# Mutating a minibinder against a Sulfuriferula polyketide cyclase

Target, a polyketide cyclase from Sulfuriferula: MDWSHIIIPEIPVAAILQHCTLANLPRLCTDVYHVEDIVADGSTARTECLWGVFELECRPIRNGIRYALTSCPNAFQWTVTSRHGETVVHGSINQMTPDPEFAESIAEFLQNFHSGLRQQAHRNDNPPSEP

Starting binder: QTVQEVIDEALKKKDKLKSILISNPEAFLHSDPKEQKEHEEMAQKLIEEVRELRRAARKTSSKKLKKEIKTLKEEIKAVLKLYFSLREEAKKLQ

A model of the two together, with the target as the first chain:
């Protein structure tokens, strides 16, 4: 099962690589409460999120980035990719017919990530004053 | 358990943890291991409350209650992020 959200105009791939990191994930998604134990190359960590505690991976892909809950039995993963004037947030799990409550929780998580990513793009154009 | 009872319980737990973090952050940062365990249990229960609020929103057709649940969920998430941020600061002090 999969979900998609579109952002127009596209976010430059360089900005995706800069901001779609493990350290910044809690700022991008309100359902990610914390990320800790980030390895030196920034590729893996541990997260506290809506569903509990998971091992987390983030790595570059063609035109963007991929996140994965690597300890998730449902193999939840999502990508941020830019091409052809748009940015796509695409998520998937390994179940074709998941429990409806679980499916709705994933849809909400991806919507919250999409909203946070849009807000980050606005901050890049309009940097906030110092706290 | 009614939708209102779910809201009331989640609000109570949110306010309890928030009060600890806001009223005396220095005491939180220097908490002993027993207090740290108690605070962690409170945070974990609050994560469960976010999921319970989501289920409660499915049970009601009331637009007012759905809006209250949405607002409360965002407040809880903010408290959880503050908790984990201060927990990281406390680790650096030790």
């Amino acid at each position: 099962m999969d979900w998609s959200h579109i952002i127009i105009p596209e976010i430059p791939v360089a900005a995706i690589l800069q901001h779609c990191t493990l350290a910044n994930l809690p700022r991008l998604c309100t359902d990610v409460y914390h990320v800790e134990d980030i390895v030196a190359d920034g590729s893996t960590a541990r997260t506290e999120c809506l569903w509990g505690v998971f091992e987390l991976e983030c790595r570059p892909i063609r035109n963007g980035i991929r996140y994965a809950l690597t300890s998730c039995p449902n193999a939840f993963q999502w990508t941020v990719t830019s091409r052809h004037g748009e940015t796509v947030v695409h998520g998937s799990i390994n179940q074709m017919t998941p429990d409806p409550e679980f499916a709705e929780s994933i849809a909400e998580f991806l919507q919250n990530f999409h909203s946070g990513l849009r807000q980050q793009a606005h901050r890049n154009d309009n940097p906030p004053s110092e706290p | 358990q009614t939708v209102q009872e779910v809201i009331d319980e989640a609000l109570k737990k949110k306010d309890k943890l928030k009060s600890i973090l806001i009223s005396n952050p220095e005491a939180f940062l220097h908490s002993d291991p027993k207090e740290q365990k108690e605070h962690e249990e409170m945070a974990q229960k609050l994560i469960e409350e976010v999921r319970e609020l989501r289920r409660a929103a499915r049970k009601t057709s009331s637009k007012k209650l759905k809006k209250e649940i949405k607002t409360l969920k965002e407040e809880i998430k903010a408290v959880l992020k503050l908790y984990f941020s201060l927990r990281e600061e406390a680790k650096k002090l030790q």

All structures and changes in binding described here were predicted by computation, not measured.

## Arg54 to Ser, Glu74 to Lys and Phe84 to Leu

Introduced into the starting binder, the first baseline, these mutations severely impaired predicted binding. Arg54, on binder helix 3, had formed salt bridges with target Glu104 and Glu108. On helix 4, Phe84 had rested against target Tyr33, His34 and Glu48, while Glu74 only grazed target Thr30. The variant could not be placed reliably, so its contacts were unknown. Losing a positive charge and an aromatic ring was a plausible cause, and the baseline was kept.

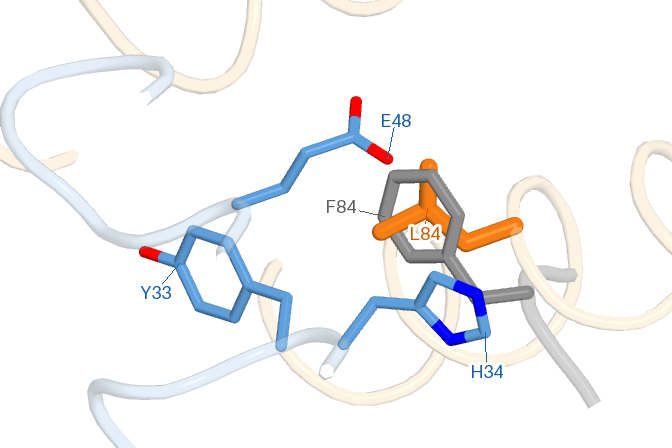
Phe84 to Leu beside target Tyr33, His34 and Glu48, with the old side chain gray, the new one orange and target residues blue. Each close-up shows one of several predicted models, with close polar atoms joined by dashes; only those that persist from model to model count as bonds in the text.

## Arg55 to Ile and Phe84 to Asn

With these mutations, the modelled complex seemed far more loosely bound. Ile55, on helix 3, could not replace the arginine's salt bridge to target Glu101 and scarcely reached it. Asn84 still touched target His34 and hydrogen-bonded to Glu48, but no longer met Tyr33. A small amide was probably a poor substitute for a broad ring. Neither mutation was retained.

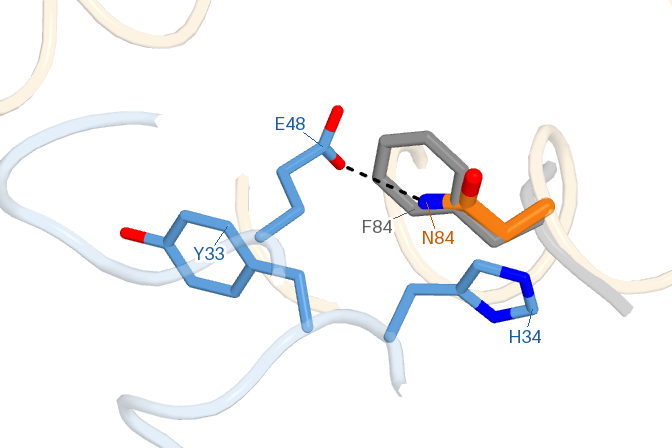
Phe84 to Asn, shown with target Tyr33, His34 and Glu48.

## Lys81 to Arg

This mutation appeared inconsequential for predicted binding. Lys81, on helix 4, had hydrogen-bonded to the backbone of target Pro26 and leaned on Tyr33. Arginine instead bonded to the backbone of Thr30 and lay against that residue. One set of contacts had apparently been traded for an equivalent one, and the baseline stood.

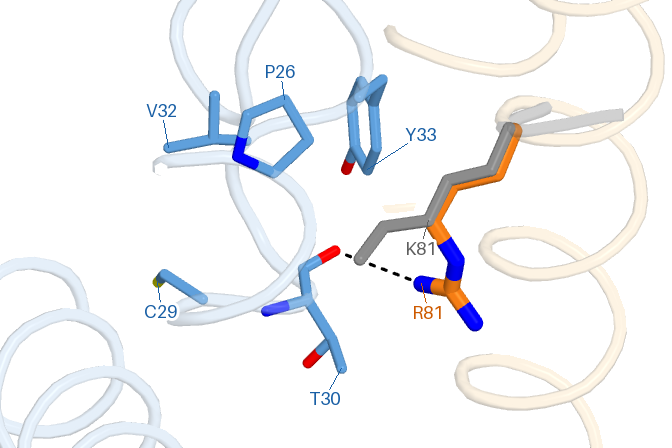
Lys81 to Arg near target Pro26, Thr30, Val32 and Tyr33.

## Arg55 to Ile and Lys81 to Arg

According to the prediction, this variant bound better than the baseline. Ile55 lay against target Glu101 without the former salt bridge. Arg81 now hydrogen-bonded to the target backbone at Pro26, Thr30 and Val32 and rested on Thr30 and Tyr33, a role suited to its broad, donor-rich guanidinium group. Binder Arg54 and Arg58 also settled against target Glu101 and Pro100, respectively.

Since Arg81 alone had made little difference, Ile55 evidently contributed, at least in this pairing. Both mutations entered the baseline.

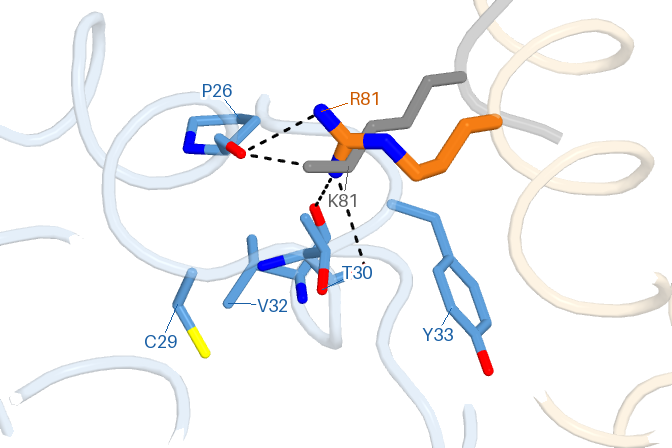
Lys81 to Arg among target Pro26, Cys29, Thr30, Val32 and Tyr33.

## Arg51 to Val, Arg58 to Gln and Glu88 to Asp

Swapped into the baseline, these mutations weakened predicted binding. On helix 3, Val51 found target Trp51, where the arginine had only brushed Glu101. Neutral Gln58, however, gave up the salt bridge to target Glu104 and the contact with Pro100. On helix 4, the shorter Asp88 kept its hydrogen bond to target His34 but stopped packing against it. These losses apparently outweighed the gains, and the variant was dropped.

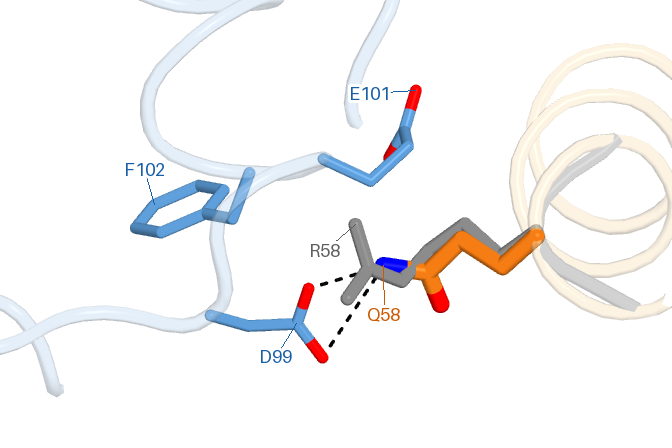
Arg58 to Gln near target Asp99, Glu101 and Phe102, with the old binder laid onto the new pose.

## Arg81 to Lys and Glu88 to Lys

With both lysines, the predicted complex seemed much less tightly bound. Lys81 still lay against target Thr30 and Tyr33 but kept a backbone hydrogen bond only to Pro26. Lys88 touched target His34 without the glutamate's hydrogen bond. Removing a negative charge near target Glu36 might have looked attractive, but any benefit was outweighed. The baseline was unchanged.

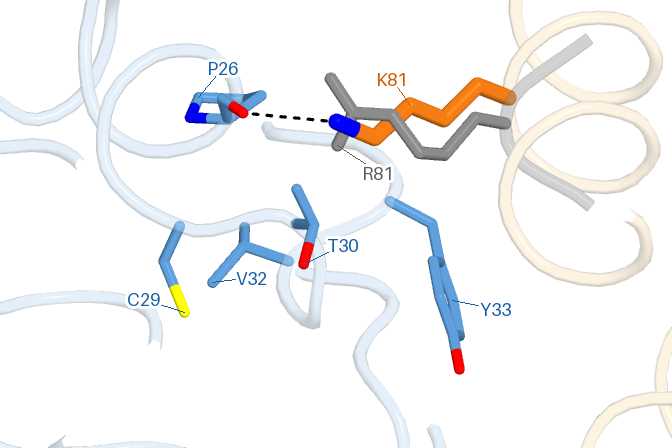
Arg81 to Lys, drawn with target Pro26, Thr30, Val32 and Tyr33.

## Arg58 to Lys, Arg81 to Ser and Phe84 to Trp

This combination appeared highly detrimental to predicted binding. Lys58 formed salt bridges with target Glu104 and Glu108 but left Pro100 and Glu101. Ser81, probably too short, made no lasting contact, whereas Trp84 covered the same target residues as phenylalanine. Binder Arg54 and Lys73 also lost salt bridges to target Glu101 and Glu108, respectively. With so much shifting, no single mutation could be blamed, and none was kept.

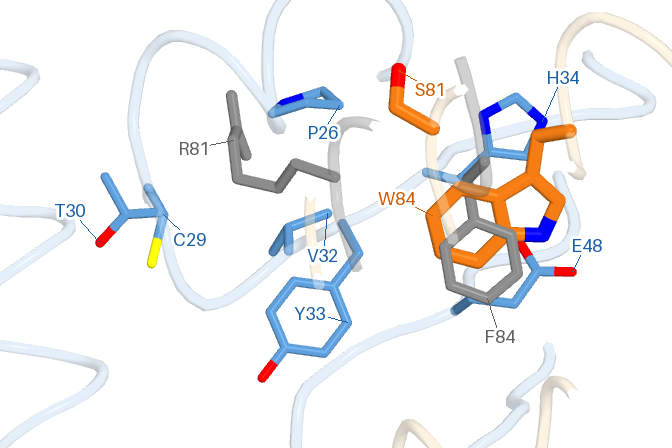
Phe84 to Trp and Arg81 to Ser near target Pro26, Thr30, Tyr33, His34 and Glu48.

## Gln36 to Tyr, Ser61 to Asp and Arg81 to Lys

The prediction had this variant binding worse than the baseline. Binder positions 36, on helix 3, and 61, in a loop, made no stable target contact before or after. Lys81 retained target Pro26 and Thr30 as partners but lost Tyr33 and the backbone bonds to Thr30 and Val32. That was the visible loss, although the other mutations could have acted indirectly. The variant was set aside.

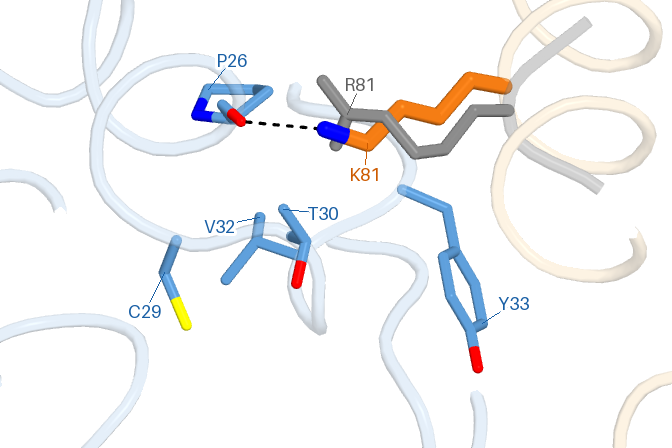
Arg81 to Lys alongside target Pro26, Cys29, Thr30, Val32 and Tyr33.

## Pro33 to Ala, Glu48 to Ala and Lys73 to Tyr

Placed in the baseline, these mutations boosted predicted binding. On helix 4, Tyr73 exchanged the lysine's salt bridge to target Glu108 for a hydrogen bond to Asp31, and binder Arg54 took up Glu108. Binder positions 33 and 48 stayed out of steady contact, but alanine may have stabilized helix 3, and removing a glutamate may have eased repulsion from the acidic target surface. The credit could not be divided, and all three were carried forward.

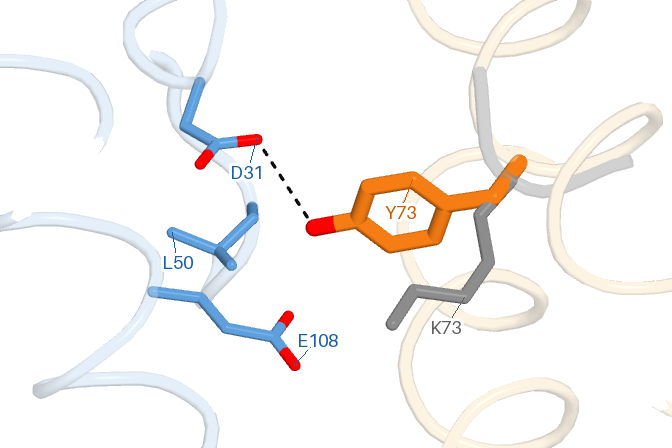
Lys73 to Tyr near target Asp31, Leu50 and Glu108.

## Glu40 to Tyr

With Tyr40, the modelled complex seemed more tightly bound. The glutamate, on helix 3, had made no persistent contact, whereas tyrosine hydrogen-bonded to Arg46 and Glu48 on the target's strands. Its hydroxyl can both accept and donate hydrogen bonds, which probably suited this oppositely charged pair. Binder Tyr73 also gained a bond to target Tyr33, although binder Arg87 lost its salt bridge to target Glu48. Tyr40 joined the baseline.

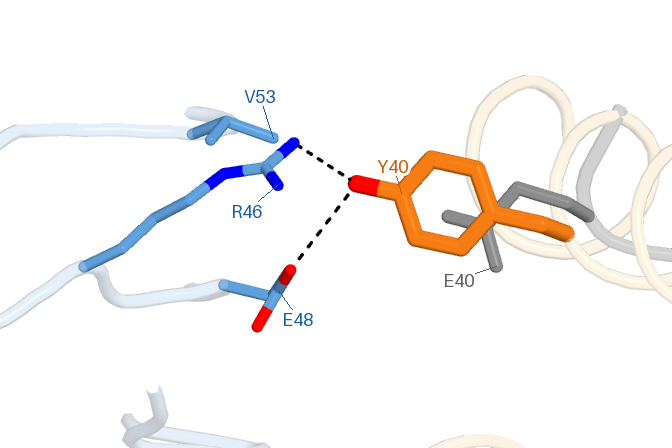
Glu40 to Tyr beside target Arg46, Glu48 and Val53.

## Gln44 to Phe and Ile47 to Val

These helix 3 mutations appeared very harmful to predicted binding. Phe44 pressed against target Glu48, Gly52 and Val53, where glutamine had made only glancing contact, and Val47 still touched target Tyr33. Binder Tyr73 lost its hydrogen bond to that tyrosine, but the contacts did not explain so large a decline. The baseline was retained.

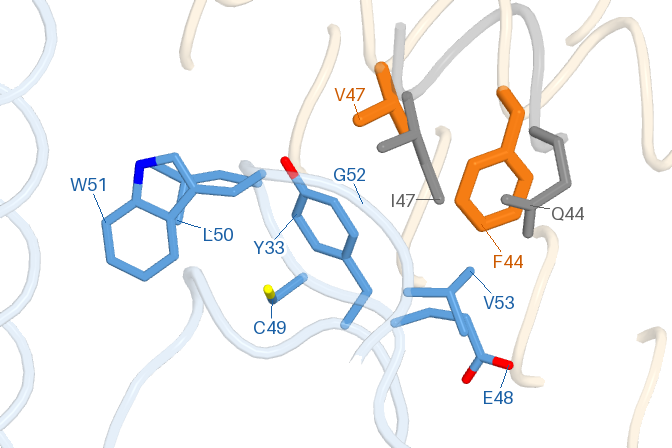
Ile47 to Val and Gln44 to Phe, with target Tyr33, Glu48, Gly52 and Val53.

## Arg58 to Leu and Glu88 to Arg

This variant was predicted to bind far worse than the baseline. Leu58 still touched target Glu101 but lost Pro100 and the salt bridge to Glu104. Arg88 hydrogen-bonded to target His34 without packing against it, and binder Glu74 came close to the like-charged target Glu108. Poorer charge matching along the target's acidic helix was one likely contributor. Both mutations were discarded.

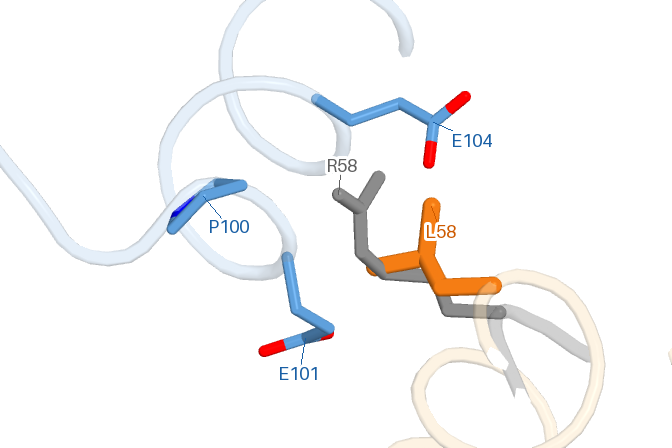
Arg58 to Leu facing target Pro100, Glu101 and Glu104.

## Arg81 to Lys

Made alone in the baseline, this mutation left predicted binding essentially unaltered. Yet lysine held none of the arginine's contacts with target Pro26, Thr30, Val32 and Tyr33, and binder Lys77 lost its salt bridge to target Asp31. Those contacts were apparently dispensable here, which cautioned against blaming Lys81 alone for the earlier declines. Arg81 stayed.

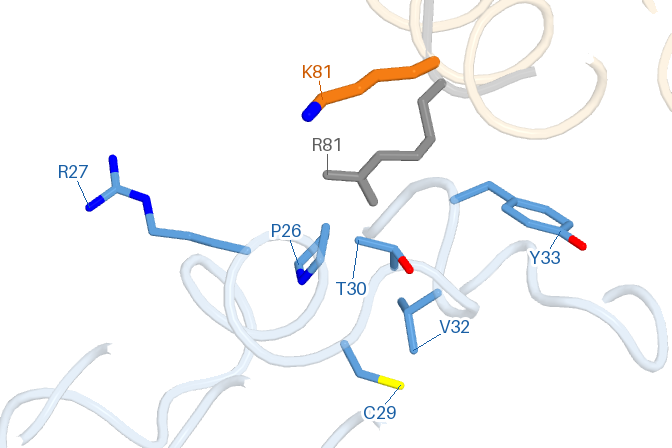
Arg81 to Lys near target Pro26, Arg27, Thr30, Val32 and Tyr33.

## Leu80 to Pro

With Pro80, the complex seemed far more loosely bound in the prediction. Proline still touched target Tyr33, as leucine had, but it lacks the backbone hydrogen that helical bonding requires and probably distorted helix 4. Consistent with a wider disturbance, binder Tyr40 lost its bond to target Arg46, and Arg54 let go of target Glu101. Leucine was kept.

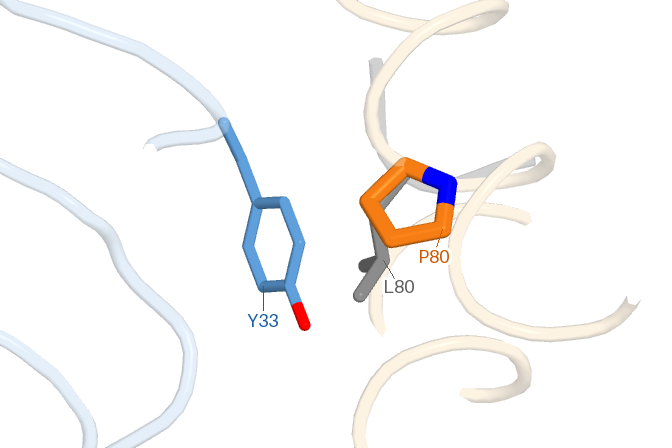
Leu80 to Pro against target Tyr33.

## Tyr73 to Leu and Arg87 to Lys

This pair appeared to matter little for predicted binding. Leu73 lost the hydrogen bonds to target Asp31 and Tyr33, while Lys87 preserved the salt bridge to target Glu36. Binder Arg81 regained its backbone bond to target Thr30, perhaps in compensation. The bonds made by Tyr73 thus seemed nonessential, but the baseline was not replaced.

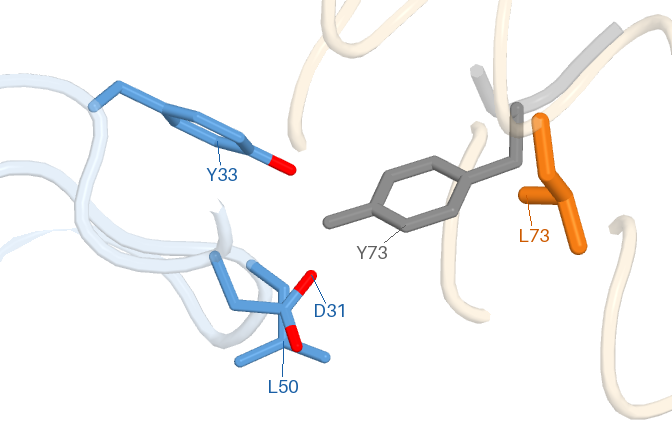
Tyr73 to Leu near target Asp31, Tyr33 and Leu50.

## Tyr40 to Trp, Arg54 to Ala and Ile55 to Ala

By the prediction, this variant bound much worse than the baseline. Trp40, lacking the hydroxyl, lost target Arg46 and Glu48. Ala54 surrendered salt bridges to target Glu101, Glu104 and Glu108, while Ala55, like isoleucine, only skimmed Glu101. The losses at positions 40 and 54 were the likeliest causes, and the variant was rejected.

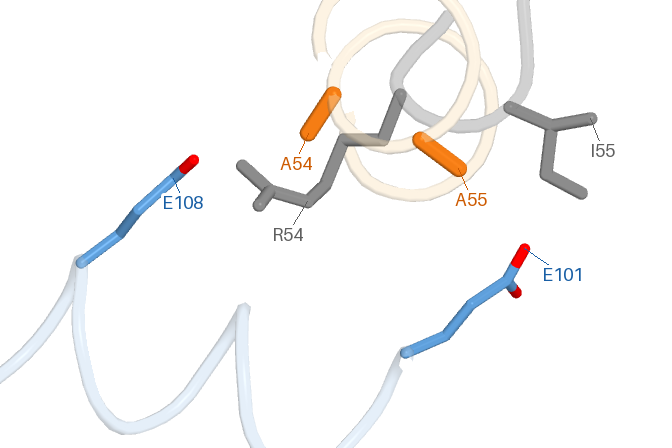
Arg54 to Ala and Ile55 to Ala near target Glu101 and Glu108, with the old binder laid onto the new pose.

## The final design

The best design carried Pro33 to Ala, Glu40 to Tyr, Glu48 to Ala, Arg55 to Ile, Lys73 to Tyr and Lys81 to Arg. Its interface was modelled with confidence, and it was predicted to bind far better than the starting binder.

Final binder: QTVQEVIDEALKKKDKLKSILISNPEAFLHSDAKEQKEHYEMAQKLIAEVRELRIAARKTSSKKLKKEIKTLYEEIKAVLRLYFSLREEAKKLQ

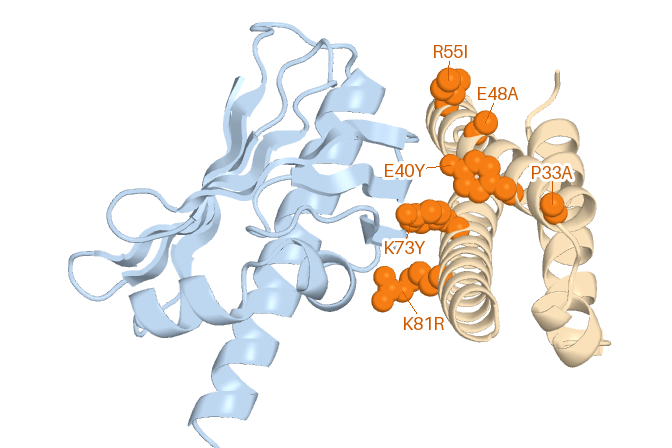
The final complex, with the target pale blue, the binder pale orange and side chains that differ from the start as orange spheres.

## What the target wants from a binder

The predictions favored long, positive side chains at binder positions 54 and 58, facing target Glu101, Glu104 and Glu108. Around target Tyr33 they favored hydrophobic packing from Ile47, Leu80 and Phe84, with Glu88 bonding to target His34. Every variant that altered position 54, 58, 84 or 88 fared worse, though always with other mutations present. The clearest single gain came from Tyr40, whose hydroxyl suited target Arg46 and Glu48.

Positive residues at binder positions 77, 87 and 91 complemented target Asp31 and Glu36. Ile55 helped alongside Arg81, but position 81 later tolerated lysine, and Leu73 with Lys87 was also accepted. The predictions argued against proline within helix 4, against stripping charge from the residues facing the acidic helix, and against assuming that added contact, such as that of Phe44, meant tighter binding.